Researcher: The target is a PaaI family thioesterase from Phascolarctobacterium, possibly just one domain of it, and the binder is a nanobody.

The target sequence is MMTNEEIKIYLNERCLANEFAKNCGMRIEAVKEHGIVMSMPITKALTNIYGIAHGGSLTTLADTCIGLTCFVFGKRVVTINMTMNFLKGLKEGERAVATSKILHKGHSTFMGEAVITNAAGELMAKCSGTFFVIGENKDLTEHW

The starting nanobody is EVQLVESGGGLVQAGGSLRLSCVASGISLDDSSTAWYRQPPGNERDWVATILADVIFYADSVKGRFTVSRDNAKNTLYLQMNSLEPEDTATYYCWDQEDDIWGQGTLVTVSS

The two are predicted to dock like this:
């Protein structure tokens, strides 16, 4: 059984190595019971016309955070829906920090949340979503 | 009821070290997001560091000099401050994000 630290390394090396994730600069910061912590720097490329984090950029972080949490549960998933509430803007140069939890683990679906803060812990956005199971994670037995 | 109590402040010469403690009750620090802030005399509170699960974030001004650690058995958060500078003089507070609770603070004075 892999430790939380080993899972973190695995996720960073195998799941976030694709070009999209690299271009966003997403990384796994921690694996905790039934959730993960991810971060993403708000680079100029990720800002909107007002100079704050683009809503799509934060949505990407939240989607990835919840989806990889399902992956640690041993399931490959695709997104069915997501709802984002954007509460406070993250400026260029800040780091977005997403923390996930799973609200419901069903046979064919997961329901999850992600909370996005800045590095100081201030609430910036909240996400909820439903994810559909398309298979098992071949590289990982269910960790939790 | 959530309570946070800071201790360990005092007078130290520049270049010296101090370790601050924040003892929590009513919450488990293992399950929460907790931060250190400081308020220099006559100035606003500045963020110092945050611990969330096993990840720690530091303000640029303290990276490499300050270290956060947690003792879950004692439900205590520590701030180890090394290479202290007069600009680090401040009242240091811990903050629990979930309940929005502050401790009463502990004064650190760094003399030149």
């Amino acid at each position: 059984m892999m430790t939380n630290e080993e899972i973190k390394i695995y996720l960073n090396e195998r799941c976030l190595a694709n070009e999209f994730a690299k271009n966003c600069g997403m990384r796994i910061e921690a694996v905790k019971e039934h959730g993960i912590v991810m971060s993403m720097p708000i680079t100029k490329a990720l800002t909107n016309i007002y100079g704050i984090a683009h809503g799509g950029s934060l949505t990407t972080l939240a989607d990835t955070c919840i989806g990889l949490t399902c992956f640690v549960f041993g399931k490959r998933v695709v997104t069915i829906n997501m709802t984002m509430n954007f509460l406070k803007g993250l400026k260029e140069g800040e780091r977005a920090v997403a923390t996930s939890k799973i609200l419901h683990k069903g046979h064919s679906t997961f329901m999850g949340e992600a909370v996005i803060t800045n590095a100081a812990g201030e609430l910036m956005a909240k996400c909820s979503g439903t994810f559909f199971v398309i298979g098992e994670n071949k590289d990982l037995t269910e960790h939790w | 009821e959530v309570q946070l109590v800071e201790s360990g402040g005092g007078l130290v010469q520049a270049g010296g070290s101090l370790r601050l403690s924040c003892v929590a009750s009513g919450i488990s620090l293992d399950d929460s997001s907790t931060a250190w802030y400081r308020q220099p005399p006559g100035n606003e509170r500045d963020w110092v560091a945050t611990i969330l699960a096993d990840v720690i974030f530091y303000a640029d001004s303290v990276k490499g000099r300050f270290t956060v650690s947690r003792d879950n058995a004692k439900n205590t958060l520590y701030l180890q401050m090394n290479s202290l500078e007069p600009e680090d003089t401040a009242t240091y507070y811990c903050w629990d994000q979930e309940d929005d609770i502050w401790g009463q603070g502990t004064l650190v004075t760094v003399s030149s």

How does it sit?

Modeller: It lies across several target strands and the adjoining loops. In the binder's CDR2, Leu52 rests on target Val37, Ala53 on Lys32, Val55 on Glu29, and Phe57 on Val97 and Ala119. Binder Thr50 hydrogen-bonds to the backbone of target Ala119, while framework Trp47 and CDR3 Trp95 cover the target's Ala119 to Gly121 loop. Numbering is sequential along each chain, not by an antibody scheme. All structures and binding changes here are computed, and none is confirmed by measurement.

Researcher: Is the A53L mutant predicted to be a weaker or stronger partner for the target?

Modeller: Much weaker, it appears. Binder Ala53 lies against target Lys32, and with leucine the model finds no convincing complex. The longer side chain probably does not fit there.

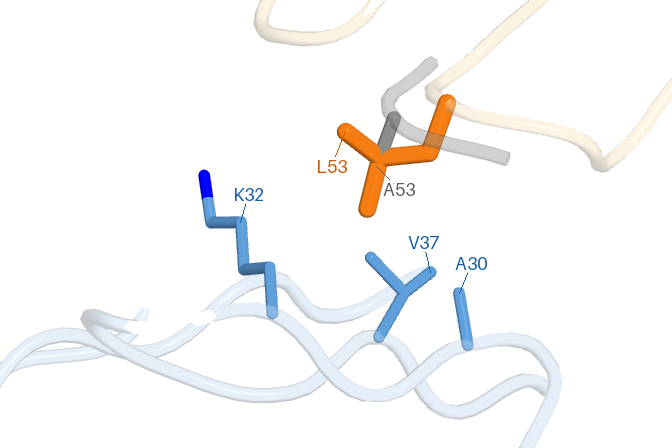
A53L beside target Ala30, Lys32 and Val37, with the old side chain gray, the new one orange and target residues blue. Throughout, dashed lines are the polar contacts of just the one model drawn; the text counts only contacts that most of the models share.

Researcher: Is D54Y predicted to bind better, worse or the same as the starting design?

Modeller: Worse. Binder Asp54 only grazes target Ala30, yet the tyrosine mutant has no dependable placement. So faint a contact explains little, though aspartate may help shape the CDR2 turn.

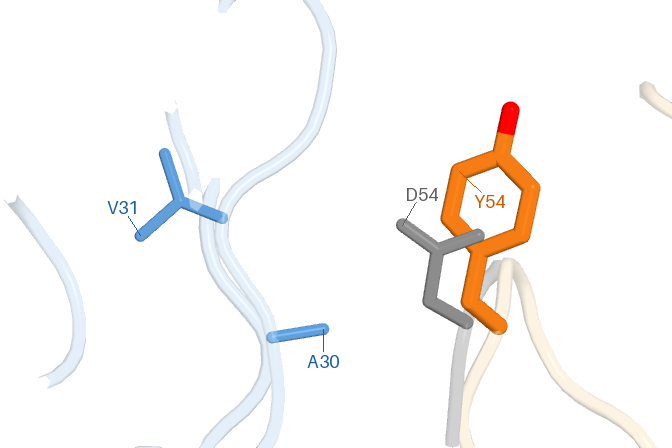
D54Y with target Ala30 and Val31.

Researcher: In the model, does F57Y tighten or loosen the complex?

Modeller: It tightens it. The binder's ring still lies on target Val97 and Ala119, and the added hydroxyl hydrogen-bonds to target Glu29. Binder Tyr37 also gains a hydrogen bond to the backbone of target Ala120. Tyrosine seems to suit a nonpolar patch with an acidic rim. This mutant becomes the current lead.

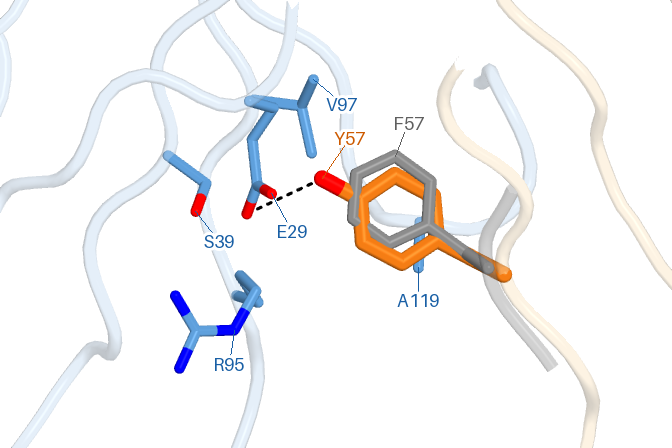
F57Y among target Glu29, Ser39, Arg95, Val97 and Ala119.

Researcher: Does V55Y make a weaker or stronger partner than the current lead?

Modeller: Far weaker, by prediction. Binder Val55 sits against target Glu29, and with tyrosine the nanobody no longer docks convincingly. A large ring may crowd that strand.

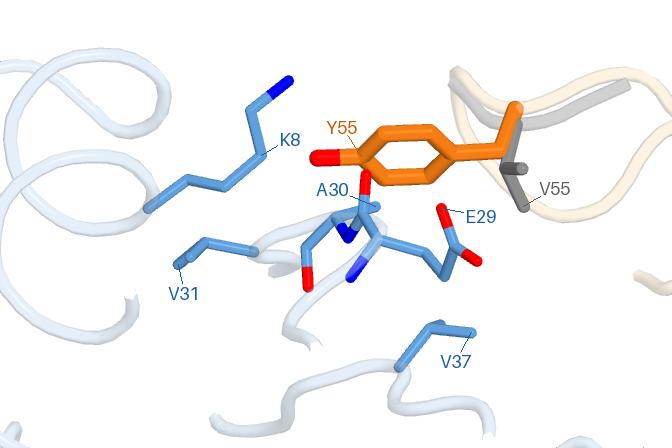
V55Y laid onto the earlier design's pose, with target Lys8, Glu29, Ala30, Val31 and Val37.

Researcher: Is predicted binding better, worse or the same with L52G?

Modeller: Much worse. Binder Leu52 covers target Val37, and glycine leaves no trustworthy pose. Removing the side chain presumably leaves a gap and makes CDR2 floppier.

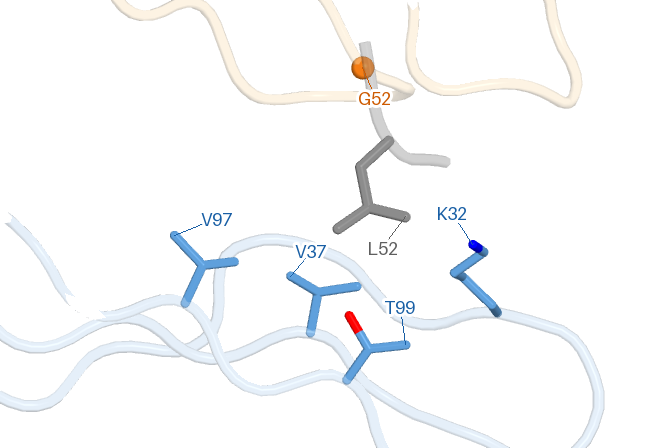
L52G with target Lys32, Val37, Val97 and Thr99.

Researcher: Does Y57K tighten or loosen the modelled complex?

Modeller: It loosens it greatly. Binder Tyr57 bonds to target Glu29 and covers Val97 and Ala119, whereas the lysine mutant has no reliable fit. Lysine could in principle pair with the glutamate, but probably cannot replace a flat ring on nonpolar side chains.

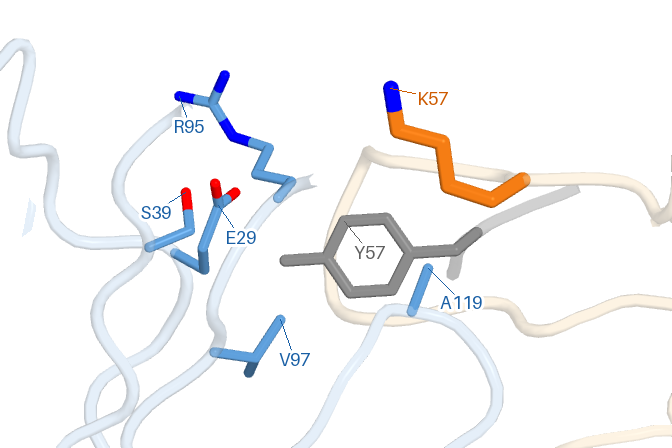
Y57K among target Glu29, Ser39, Arg95, Val97 and Ala119.

Researcher: Is A53V expected to be a weaker or stronger partner?

Modeller: Stronger, it appears. Binder Val53 keeps alanine's contact with target Lys32 and also reaches Ala30. Given the leucine result, there seems to be room for a short branched side chain but not a longer one. The current lead is now F57Y/A53V.

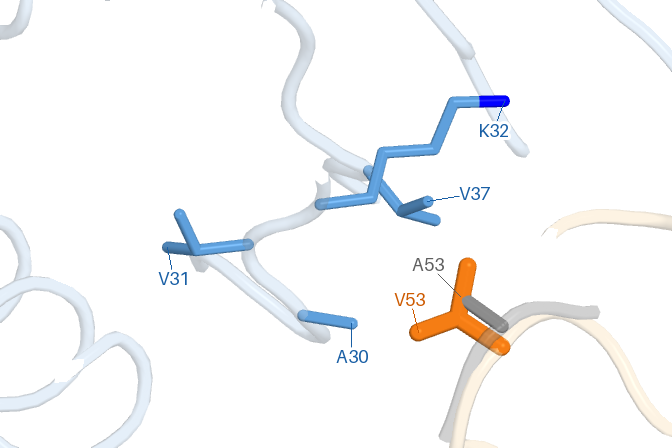
A53V with target Ala30, Val31, Lys32 and Val37.

Researcher: How does V55M compare with the current lead: better, worse or the same?

Modeller: Far worse in predicted binding. Methionine keeps valine's contact with target Glu29 and adds Val37, while binder Asp31 gains contact with target Lys32 and a hydrogen bond to the Glu33 backbone. Those gains do not explain the loss. As tyrosine also fares badly, the position may need a compact side chain.

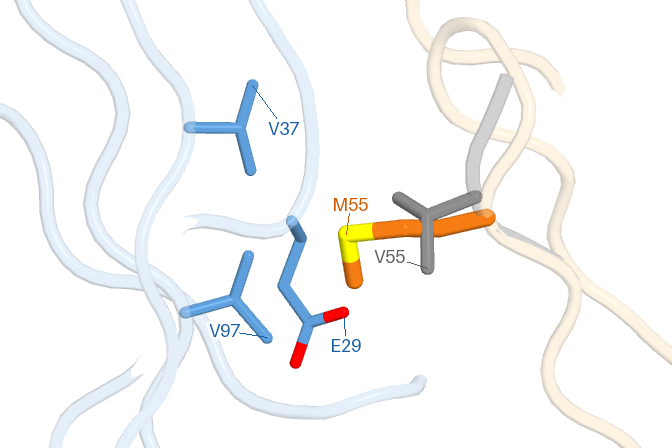
V55M with target Glu29, Val37 and Val97.

Researcher: Is the computed complex tighter or looser with Y57L?

Modeller: Much looser, with no credible pose. Leucine is hydrophobic, but lacks both the hydroxyl that bonds to target Glu29 and the ring that lies on Val97 and Ala119. Together with the lysine result, this suggests that the aromatic shape matters.

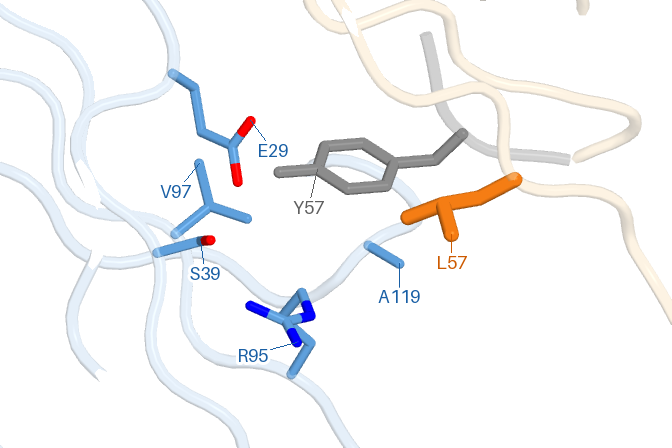
Y57L among target Glu29, Ser39, Arg95, Val97 and Ala119.

Researcher: In CDR1, does D31I give a weaker or stronger partner?

Modeller: A far weaker one, the model says. Binder residue 31 hydrogen-bonds through its backbone to target Lys32 both before and after, so the contacts do not account for it. Losing a negative charge near that lysine is one possibility.

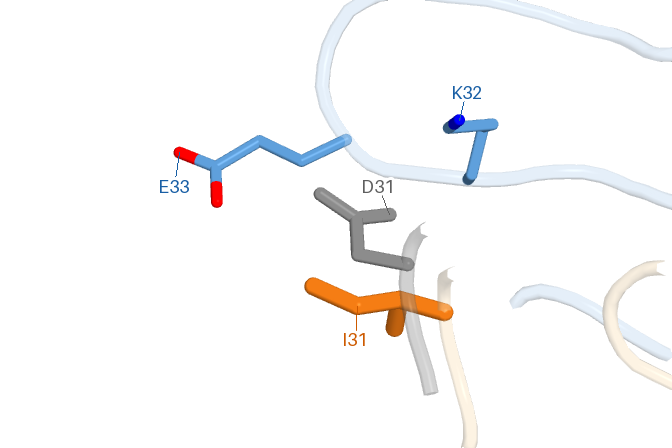
D31I with target Lys32 and Glu33.

Researcher: Should we expect better, worse or the same binding from T50V?

Modeller: Much worse. Binder Thr50 hydrogen-bonds to the backbone of target Ala119, and the valine mutant finds no settled position. Valine is nearly the same shape but has a methyl in place of the hydroxyl, which points to that bond being important.

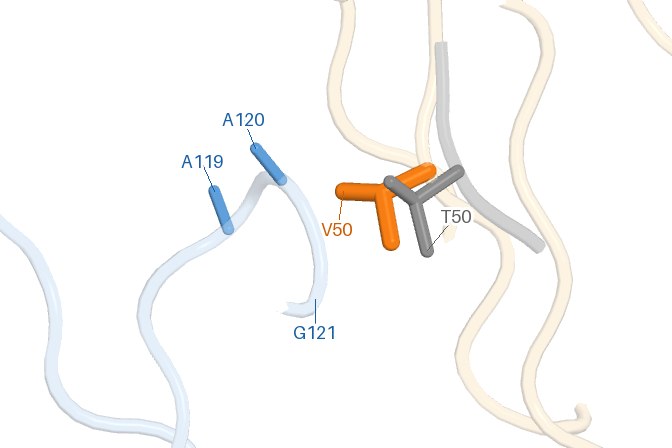
T50V laid onto the earlier design's pose, with target Ala119, Ala120 and Gly121.

Researcher: And does T50D tighten or loosen the complex in the model?

Modeller: It loosens it sharply, again without a believable pose. Threonine's hydroxyl can donate a hydrogen bond to the target's Ala119 backbone, which a charged aspartate cannot. Polarity alone seems insufficient, and burying a charge may add a cost.

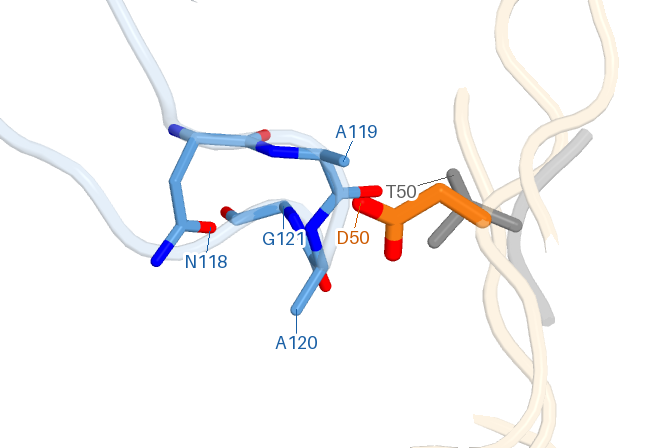
T50D laid onto the earlier design's pose, with target Asn118, Ala119, Ala120 and Gly121.

Researcher: Is the S33I mutant a weaker or stronger partner?

Modeller: Stronger, according to the prediction. Binder Ser33 has no lasting target contact, while isoleucine reaches target Thr99, plausibly filling spare space. Binder Asp31 gains contact with target Lys32 and a bond to the Glu33 backbone, and binder Leu52 now meets target Glu29, although binder Gln97 leaves target Gly121. The current lead becomes F57Y/A53V/S33I.

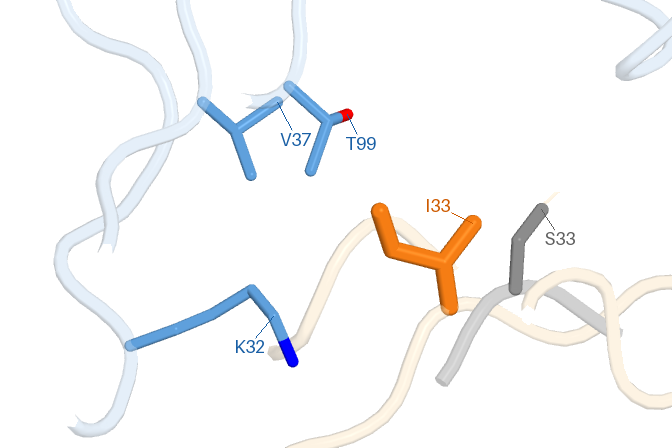
S33I with target Lys32, Val37 and Thr99.

Researcher: Is L52N better, worse or the same for predicted binding?

Modeller: About the same. Binder Leu52 touches target Glu29, Val37 and Val97; asparagine keeps only Val37 of these but hydrogen-bonds to target Thr99. Binder Thr50 gains packing and a backbone hydrogen bond at target Ala120, while binder Asp31 loses its hydrogen bonds and packing at target Lys32 and Glu33. The exchanges appear to cancel, and the current lead keeps leucine.

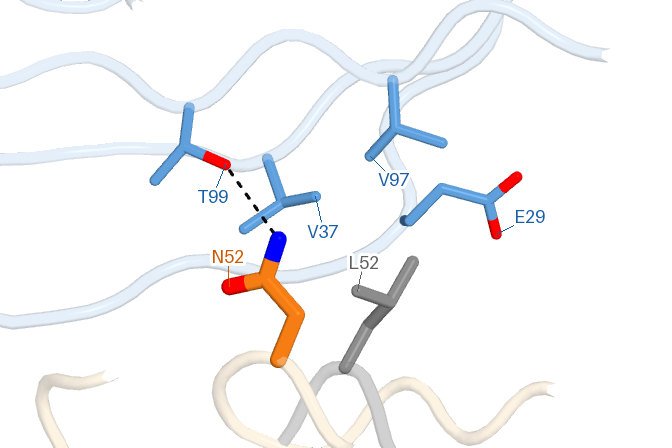
L52N with target Glu29, Val37, Val97 and Thr99.

Researcher: In the model, does T34M tighten or loosen the complex?

Modeller: It tightens it. Neither threonine nor methionine at binder position 34 makes steady contact with the target, so the effect is presumably indirect, perhaps through packing within the nanobody. In the binder's CDR3, Gln97 returns to target Gly121 and Glu98 forms a salt bridge with target Lys32. The replacement joins the current lead.

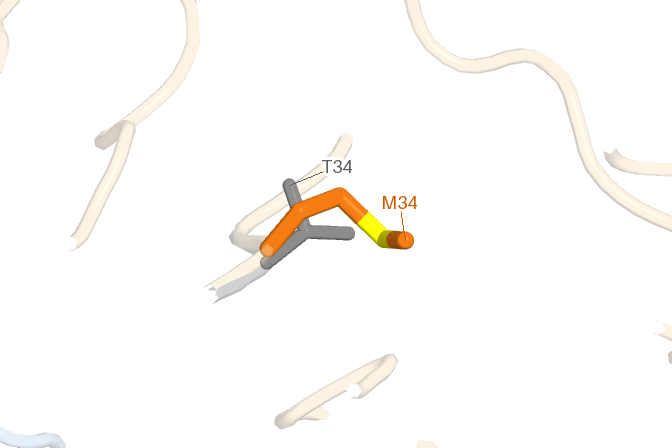
T34M, with no target residue close enough to be drawn.

Researcher: Is D31R predicted to make a weaker or stronger partner?

Modeller: Far weaker, it appears. Binder Asp31 now packs against target Lys32, with a salt bridge and a backbone hydrogen bond, and also bonds to the backbone of target Glu33, despite their like charges. Arginine merely brushes Glu33. Binder Thr50 gains contacts with target Ala120, but binder Ile33, Tyr37 and Leu52 lose theirs with target Thr99, Ala120 and Glu29, respectively. As with isoleucine, the likely problem is removing the acid beside Lys32.

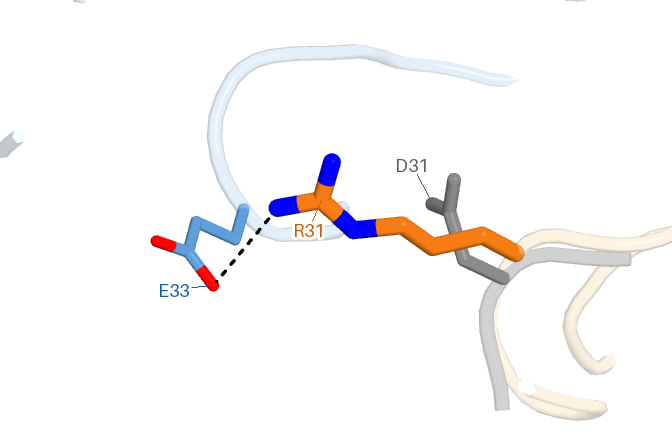
D31R with target Glu33, the old binder laid onto the new pose.

Researcher: Which design is best overall?

Modeller: S33I/T34M/A53V/F57Y, which has a confidently modelled interface and is predicted to bind far better than the start.

Its sequence is EVQLVESGGGLVQAGGSLRLSCVASGISLDDSIMAWYRQPPGNERDWVATILVDVIYYADSVKGRFTVSRDNAKNTLYLQMNSLEPEDTATYYCWDQEDDIWGQGTLVTVSS

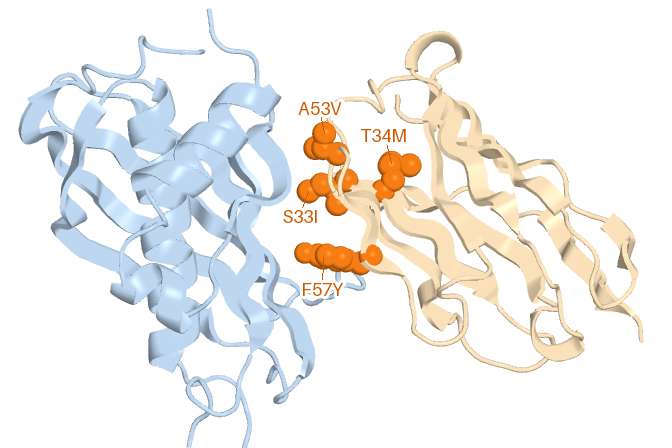
The whole final complex, with the target pale blue, the binder pale orange and the side chains that differ from the start as orange spheres.

Researcher: So what does this target want from a binder?

Modeller: The predictions favor a closely fitted CDR2. That means tyrosine at binder position 57, covering target Val97 and Ala119 and bonding to Glu29, threonine at 50 for the target's Ala119 backbone, and compact valines at 53 and 55. Binder position 52 takes leucine or asparagine over target Val37. In CDR1, they favor aspartate at 31 beside target Lys32, isoleucine at 33 against target Thr99 and, indirectly, methionine at 34. Binder Tyr37, Trp47, Trp95 and Gln97 hold the target's Ala119 to Gly121 loop, and binder Glu98 pairs with target Lys32, though none of these is tested by replacement.

The predictions argue against longer side chains at binder positions 53 and 55, tyrosine at 54, glycine at 52, and giving up the ring at 57, the hydroxyl at 50 or the acid at 31.